The binder covers a surface made mostly of loops on a STAS/SEC14 domain-containing protein from Cytophagales. Aromatic and aliphatic side chains lie there among charged groups and exposed backbone. The binder, a 71-residue miniprotein with three helices, meets them chiefly with its first two.

Target sequence: MTKELINPFGRVYLSIKEDSQNRLIYVNWMGYLTEENVKTGAKAYTQALADAGYNCVLNDTRLIIGSWDHSMDWVINEWAPSAAKAGLKRFAMLANPESFGESSASTFLNQLKSFEAKSFDNLETAKKWLAAYSTVK

Starting binder: SKEEYKRANNELVDLLLEARDKELIKEFEPIMKEVEAELKKYGEPSPEFIEKIIKKFKKLAKKVRAVAAAQ

A model of the two together, with the target as the first chain:
């Protein structure tokens, strides 16, 4: 199942896919993200995680343009604890190492305490890390 | 129009991602902060605001193309 979130200008800013083969929620952010986009999107895919009964998210930020630091306090202090309660255990962050969200991603990973998270620049490596969670109990 | 906005925005985003130039991204962010402020204040963008932003997107897109051509 794939769900798309659209801003008031008609542009898709988030795609949410349930990947039943890998038992993860794959999310793909696109463009510049407002605070409202981040809040609405994070709540939506956290609900998808809970509904699927999965514990892993692959968070693809490679198409984000610009910083999302404006949302950092909310993401760390409000969203992350609620996502952990919803079942989130491993969060793979897919980022372009030359890209625009790298500073925000580093800040997030340094401050996060609610669940295990790592940054990756390769989709297959990120998938392997998430799969190790479900295999190695 | 919103459709023209979407095309100009998508084209600019594609150019910025391809160029991978951090200084050009610093020019994009203020435009999008202006958009965010407008949406917070009014909920929906006015036609006049949309046209203003399209002009800014097109101006920056020309700059990004010029930088890419120099490489």
């Amino acid at each position: 199942m794939t769900k798309e979130l659209i801003n008031p200008f008609g542009r898709v800013y988030l795609s949410i896919k349930e990947d039943s083969q890998n038992r993860l929620i794959y999310v793909n952010w696109m463009g510049y993200l407002t605070e409202e986009n981040v809040k609405t999107g994070a709540k939506a895919y956290t609900q998808a995680l809970a509904d699927a009964g999965y514990n892993c998210v692959l968070n693809d930020t490679r198409l984000i343009i610009g910083s999302w630091d404006h949302s950092m306090d909310w993401v760390i202090n409000e969203w992350a604890p609620s996502a952990a309660k919803a079942g989130l255990k491993r969060f793979a962050m897919l980022a372009n190492p030359e890209s625009f969200g790298e500073s925000s991603a580093s800040t997030f990973l340094n401050q996060l305490k609610s669940f295990e998270a790592k940054s990756f620049d390769n989709l297959e490596t990120a998938k392997k890390w998430l799969a190790a969670y479900s295999t190695v109990k | 129009s919103k459709e023209e906005y979407k095309r100009a925005n998508n084209e600019l985003v594609d150019l910025l991602l391809e160029a991978r130039d951090k200084e050009l991204i610093k020019e994009f962010e203020p435009i999008m902060k202006e958009v965010e402020a407008e949406l917070k204040k009014y909920g929906e963008p006015s036609p006049e605001f949309i046209e203003k932003i399209i002009k800014k997107f097109k101006k920056l897109a020309k700059k990004v193309r010029a930088v890419a051509a120099a490489q």

At the start, binder Tyr5, Val35, Leu39 and Pro45 gather around target Phe9, while binder Val13, Leu16, Leu17, Ile25 and Phe28 surround target Ile65. All structures and binding effects here come from computation, not experiment. Every change is made in the binder, and each design is built from and compared with the best design so far.

## Design 1

Q: Tyr5, in the binder's first helix, rests against target Phe9. Would Tyr5Leu make a stronger or a weaker candidate?

A: Stronger, the prediction suggests, and the change is kept. Leucine still touches target Phe9, which gains binder Lys6 and Asn9 as neighbours and loses Leu39 and Pro45. Binder Val13 also reaches target Arg11. The smaller side chain may let the first helix settle closer.

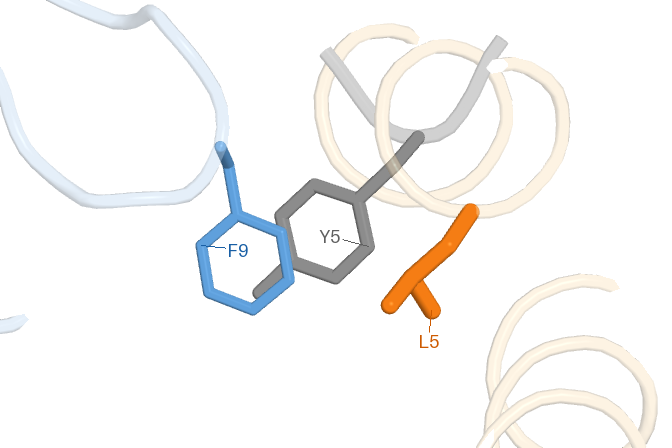
Tyr5Leu beside target Phe9, with the old side chain gray, the new one orange and the target blue. Throughout, dashed lines are the polar contacts of just the one model drawn; only those that persist from model to model count as bonds in the text.

## Design 2

Q: Ala66, in the binder's third helix, has no lasting target contact. Is Ala66Lys affinity-enhancing, affinity-reducing or neutral?

A: Neutral, as computed, so alanine stays. Lysine also makes no steady contact, probably leaving its charge without a partner on the target.

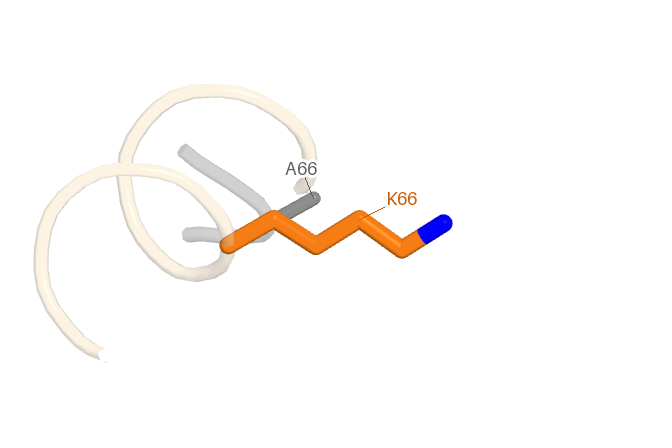
Ala66Lys, with no target residue close enough to draw.

## Design 3

Q: Ala19, in the first helix, also lacks a steady target contact. If the binder carried Ala19Ser, would binding get stronger?

A: No, predicted binding stays about the same, and the change is dropped. The added hydroxyl appears to find nothing on the target to bond with.

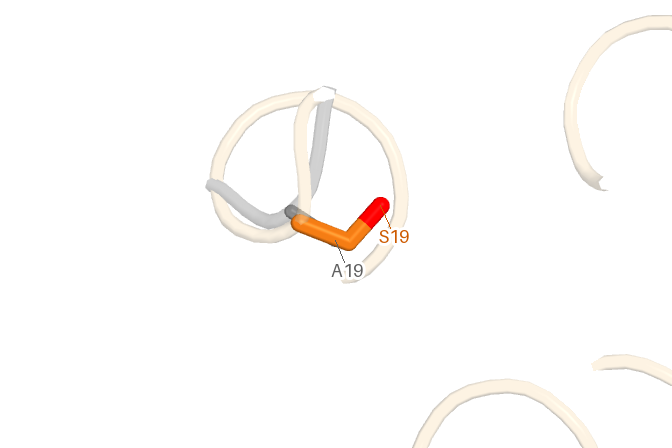
Ala19Ser, with no target residue near enough to show.

## Design 4

Q: Binder Leu5 touches target Phe9, while Leu12 in the first helix and Pro30 in the second make no steady target contact. Would Leu5Tyr, Leu12Val and Pro30Lys give a stronger or a weaker candidate?

A: Much stronger, by prediction, and all three are carried forward. The restored tyrosine lies against target Phe9, while Val12 and Lys30 stay off the interface. Binder Leu16 gains contact with target Ile65, and binder Ile25 leaves target Phe100.

Since leucine is favored when position 5 changes alone, the gain plausibly comes from the other two changes. Replacing proline restores a backbone hydrogen-bond donor and could steady the helix, though that change is not tested separately.

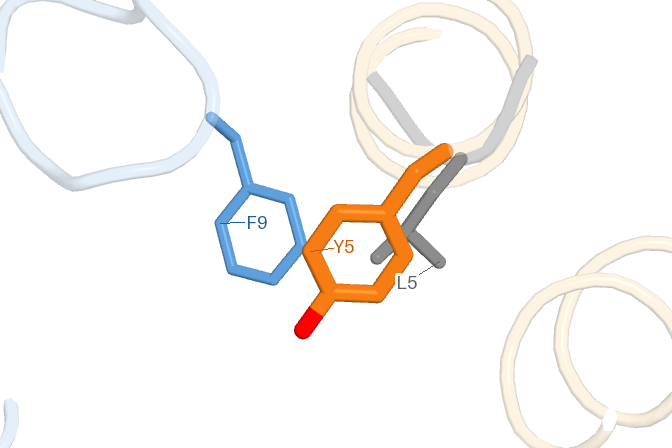
Leu5Tyr next to target Phe9.

## Design 5

Q: Binder Tyr5 touches target Phe9, and Asp14 in the same helix forms a salt bridge with target Arg11. Second-helix Glu36 touches target Thr34 and hydrogen-bonds to the backbone of target Glu35, despite their like charges. How do Tyr5Val, Asp14Tyr and Glu36Gln together affect affinity?

A: They sharply reduce predicted affinity and are discarded. Val5 keeps its contact and Tyr14 meets target Met30, but the salt bridge disappears. Gln36 removes the charge repulsion yet loses the backbone bond. These losses may outweigh new hydrogen bonds from binder Lys6 and Asn9.

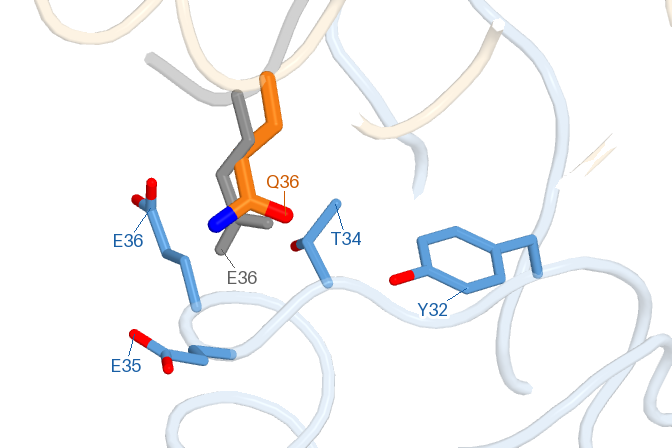
Binder Glu36Gln near target Tyr32, Thr34, Glu35 and Glu36.

## Design 6

Q: In the first helix, Lys6 touches target Phe9, and Leu17 meets target Leu63 and Ile65. Second-helix Met32 contacts target Phe9 and Tyr32. With Lys6Arg, Leu17Met and Met32Leu, would binding get stronger?

A: No, it is expected to weaken greatly, so none is kept. The binder cannot be placed reliably on the target, leaving no contacts to explain why these chemically mild changes fare so poorly together.

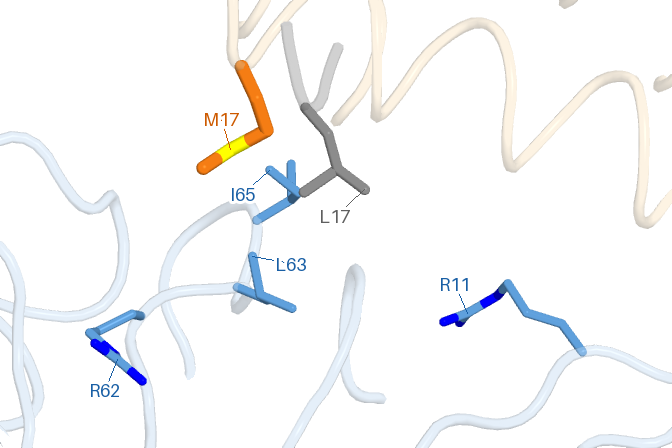
Leu17Met with target Arg11, Arg62, Leu63 and Ile65.

## Design 7

Q: Glu44, in the loop between the binder's second and third helices, has no steady target contact. Would Glu44Pro be a stronger or a weaker candidate?

A: Far weaker, in the prediction, so glutamate stays. Proline makes no steady contact either, but binder Asn9, Met32 and Phe57 all lose touch with target Phe9. A stiffer loop may shift the helices around that ring.

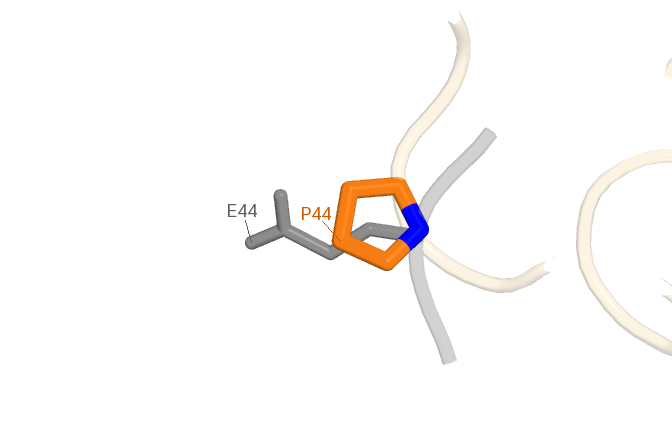
Glu44Pro, with no target residue within drawing range.

## Design 8

Q: Binder Lys6 and Asn9 lie against target Phe9, while binder Glu36 engages target Thr34 and the Glu35 backbone. Is the combination of Lys6Leu, Asn9Phe and Glu36His affinity-enhancing, affinity-reducing or neutral?

A: Strongly affinity-reducing, as modelled, and it is set aside. No dependable arrangement of the complex emerges. Phenylalanine might crowd target Phe9, but no contacts are available to confirm this.

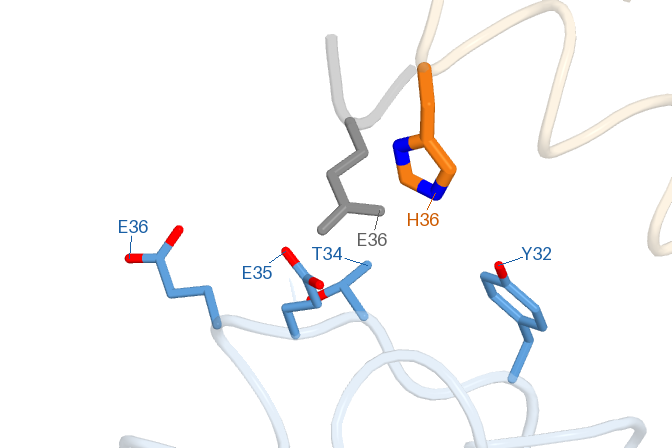
Binder Glu36His with target Tyr32, Thr34, Glu35 and Glu36.

## Design 9

Q: First-helix Asn10 grazes target Phe9 and Arg11, second-helix Lys22 just reaches target Glu102, and third-helix Phe57 touches target Phe9. If the binder carried Asn10His, Lys22Arg and Phe57Leu, would it bind more strongly?

A: No, computed binding weakens markedly, and the changes are dropped. His10 lies against target Arg11, while Arg22 and Leu57 have no steady target partners. The binder shifts, and its Lys6 and Asn9 leave target Phe9. Poorer enclosure of that ring is a likely cost.

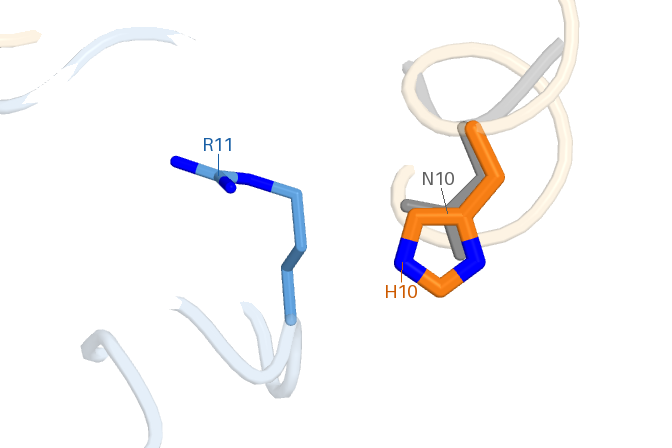
Asn10His near target Arg11, with the old binder laid onto the new pose.

## Design 10

Q: Asn9, in the binder's first helix, sits against target Phe9. Would Asn9Gln alone make a stronger or a weaker candidate?

A: Weaker, the prediction suggests, so asparagine remains. Glutamine contacts target Arg11 instead. Binder Lys2 replaces Lys6 at target Phe9, and binder Val13 loses target Arg11 and Ile65. One extra methylene seems enough to disturb the fit along this helix.

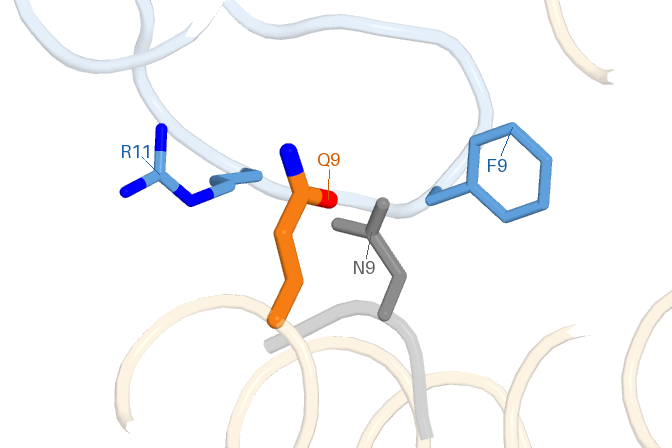
Asn9Gln beside target Phe9 and Arg11.

## Design 11

Q: Ile50, Ile53 and Ala61, in the binder's third helix, have no steady target contacts. Do Ile50Gln, Ile53Met and Ala61Ser enhance affinity, reduce it or leave it unchanged?

A: They enhance predicted affinity, giving a new best design so far. The new residues also stay off the interface, but binder Asn10 now hydrogen-bonds to the backbone of target Phe9 and rests against target Arg11. The effect may pass indirectly through helix packing, and no single change can be credited.

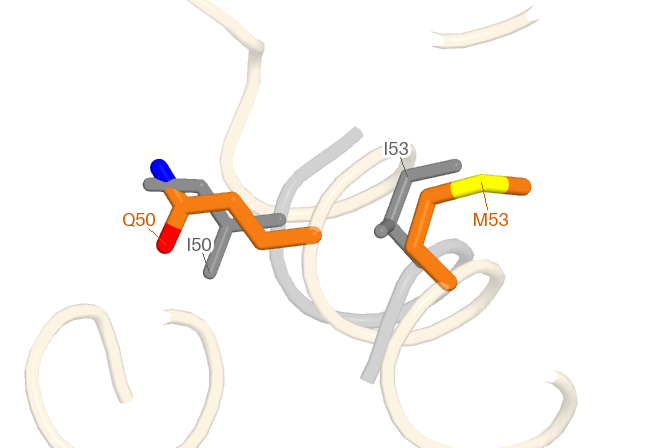
Ile50Gln and Ile53Met, with no target residue close enough to show.

## Design 12

Q: Binder Tyr5 touches target Phe9. In the second helix, Met32 meets target Phe9 and Tyr32, and Leu39 brushes target Pro8. Would Tyr5Ala, Met32Phe and Leu39Phe give a stronger or a weaker candidate?

A: Much weaker, as computed, and none is retained. Phe32 reaches target Phe9, Tyr32 and Thr34, but Ala5 hardly meets the target and Phe39 makes no steady contact. Binder Lys22 loses a salt bridge to target Glu102, and binder Glu36 loses its backbone bond. The added aromatic bulk apparently cannot make up for these losses.

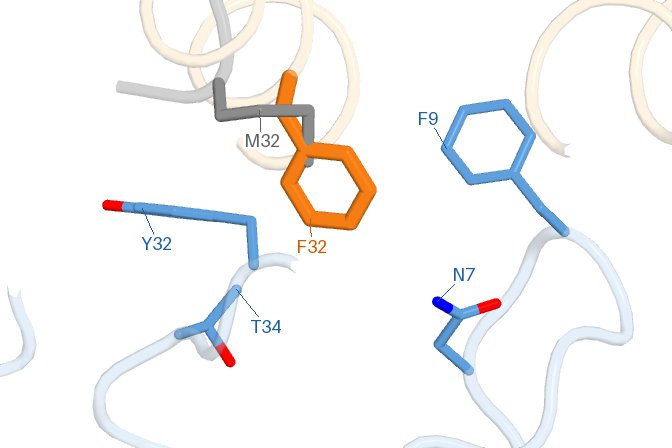
Met32Phe among target Asn7, Phe9, Tyr32 and Thr34.

## Design 13

Q: First-helix Val13 and Leu16 touch target Ile65, with Val13 also meeting target Arg11. Second-helix Glu29 lies against target Tyr32 and Gly66 and hydrogen-bonds to the Ser67 backbone. Would Val13Arg, Leu16Ile and Glu29Tyr strengthen binding?

A: No, they are predicted to weaken it greatly and are discarded. The binder's placement is too uncertain to read contacts from. Arginine might be repelled by target Arg11, and tyrosine might forfeit the backbone bond.

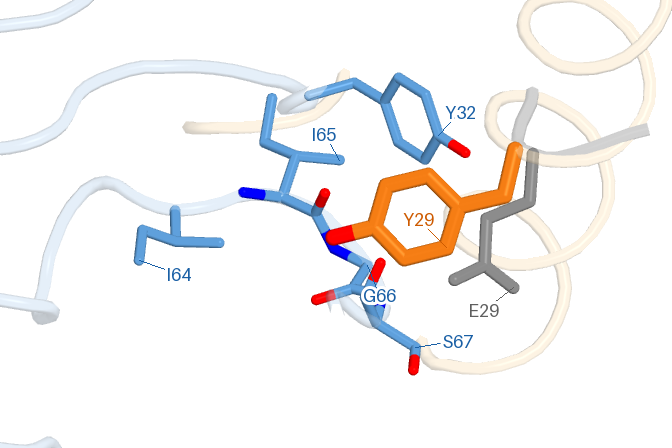
Glu29Tyr laid onto the earlier design's pose, near target Tyr32, Ile64, Ile65, Gly66 and Ser67.

## Design 14

Q: Binder Asn9 touches target Phe9, which binder Phe57 now only grazes, and binder Leu17 spans target Leu63 and Ile65. Is the variant with Asn9His, Leu17Ile and Phe57Met affinity-enhancing, affinity-reducing or neutral?

A: Affinity-reducing, by prediction, so it is not adopted. His9 keeps its contact, but Ile17 holds only target Ile65, and Met57 has no steady target partner. Binder Lys22 loses its salt bridge, and binder Val35 leaves target Phe9. Isoleucine branches nearer the backbone, which may put target Leu63 out of reach.

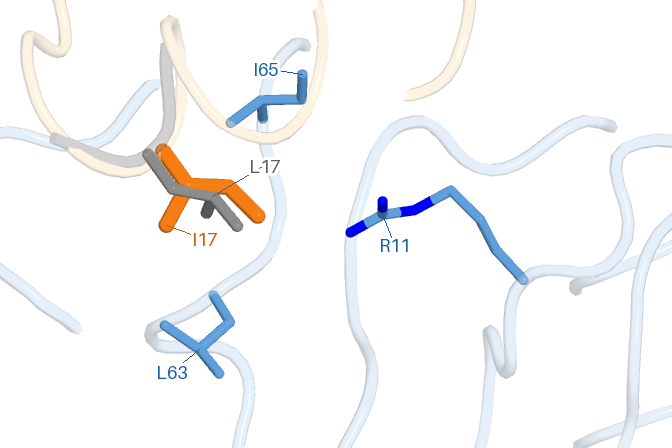
Leu17Ile near target Arg11, Leu63 and Ile65.

## Design 15

Q: Binder Asn10 bonds to the backbone of target Phe9 and touches target Arg11, the salt-bridge partner of binder Asp14. Second-helix Phe28 rests on target Tyr32. If the binder carried Asn10Asp, Asp14Glu and Phe28Met, would binding get stronger?

A: No, modelled binding is far weaker, and the changes are dropped. Asp10 takes over the salt bridge without the backbone bond, Glu14 loses steady contact, and Met28 turns to target Ile65. Binder Lys6 and Asn9 leave target Phe9, and binder Leu16 leaves target Ile65. Where the salt bridge sits may matter as much as having one.

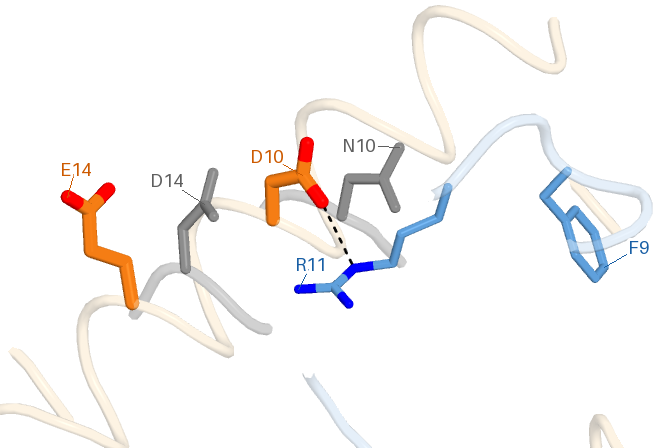
Asn10Asp and Asp14Glu beside target Phe9 and Arg11.

## Design 16

Q: Binder Tyr5 and second-helix Val35 touch target Phe9, while binder Lys22 pairs with target Glu102. Would Tyr5Ala, Lys22Arg and Val35Leu make a stronger or a weaker candidate?

A: Far weaker, the prediction suggests, so none is kept. Leu35 still meets target Phe9, but Ala5 does not. Arg22 gives up the salt bridge and only brushes target Glu98, and binder Phe28 moves from target Tyr32 to Ile65. Both the lost ring contact and the lost charge pair could contribute.

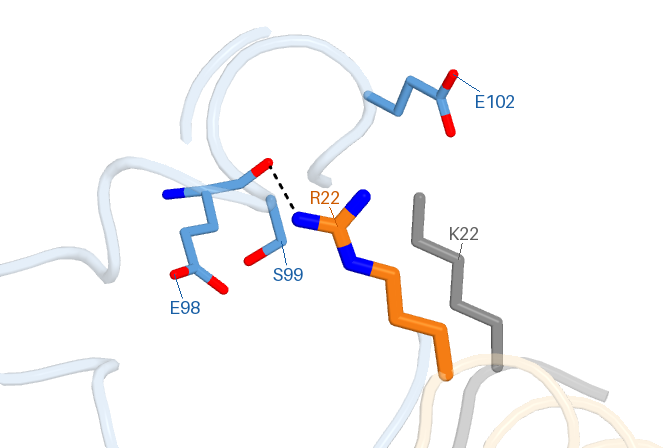
Lys22Arg near target Glu98, Ser99 and Glu102.

## Design 17

Q: Binder Glu29 touches target Tyr32 and Gly66 and bonds to the Ser67 backbone. Is Glu29Phe affinity-enhancing, affinity-reducing or neutral?

A: Strongly affinity-reducing, as computed, so glutamate stays. The ring contacts target Tyr32, Ile65 and Gly66 but cannot form the backbone bond. Binder Glu36 also loses its bond, and binder Leu16 leaves target Ile65. This spot seems to favor a hydrogen-bond acceptor over more hydrophobic surface.

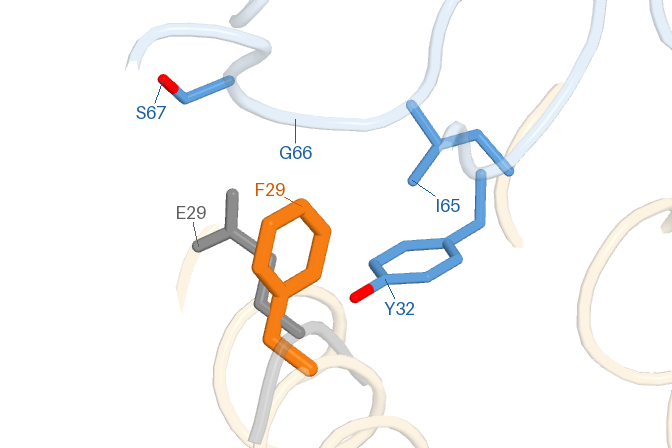
Glu29Phe against target Tyr32, Ile65, Gly66 and Ser67.

## Design 18

Q: Leu16, in the first helix, lies against target Ile65. If the binder carried Leu16Val, would binding get stronger?

A: No, it is expected to weaken greatly, and leucine stays. Valine still touches target Ile65, but binder Phe28 switches from target Tyr32 to Ile65. The shorter side chain may leave a gap that draws the ring over, and valine is also less suited to helices.

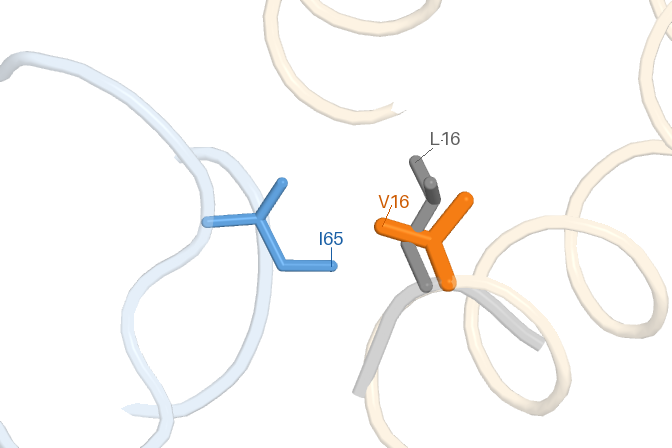
Leu16Val beside target Ile65.

## The resulting binder

The overall best is design 11, predicted to bind far better than the start. It carries Leu12Val, Pro30Lys, Ile50Gln, Ile53Met and Ala61Ser, none of which steadily touches the target.

Final binder: SKEEYKRANNEVVDLLLEARDKELIKEFEKIMKEVEAELKKYGEPSPEFQEKMIKKFKKLSKKVRAVAAAQ

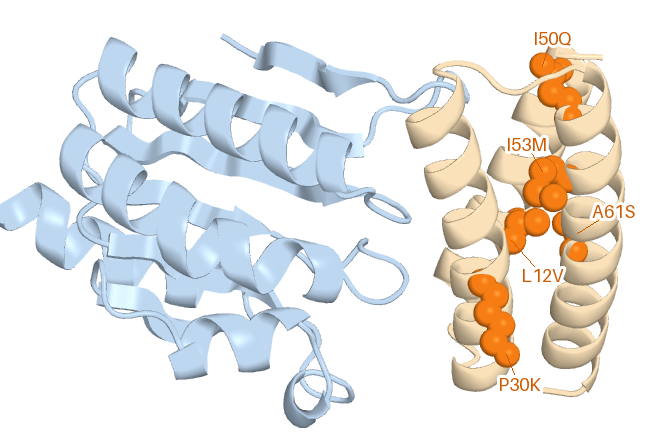
The whole final complex, with the target pale blue, the binder pale orange and side chains that differ from the start as orange spheres.

## What this target wants

The predictions favor a close fit around two hydrophobic target residues. Target Phe9 is enclosed by binder Tyr5, Lys6, Asn9, Met32 and Val35. Position 5 accepts tyrosine or leucine, and position 9 prefers asparagine to the longer glutamine. Target Ile65 takes the aliphatic side chains of binder Val13, Leu16, Leu17 and Ile25, with binder Phe28 nearby on target Tyr32.

Around these patches, the predictions favor precisely placed polar groups. Binder Asn10, Glu29 and Glu36 bond to the target backbone at Phe9, Ser67 and Glu35, respectively, while binder Asp14 and Lys22 pair with target Arg11 and Glu102.

Single changes argue against valine at binder position 16, phenylalanine at 29 and proline at 44. Small residues at 5 and arginine at 22 also look unfavorable, though they are tested only in combinations. Overall, the predictions favor preserving the contact residues and refining the helices that support them.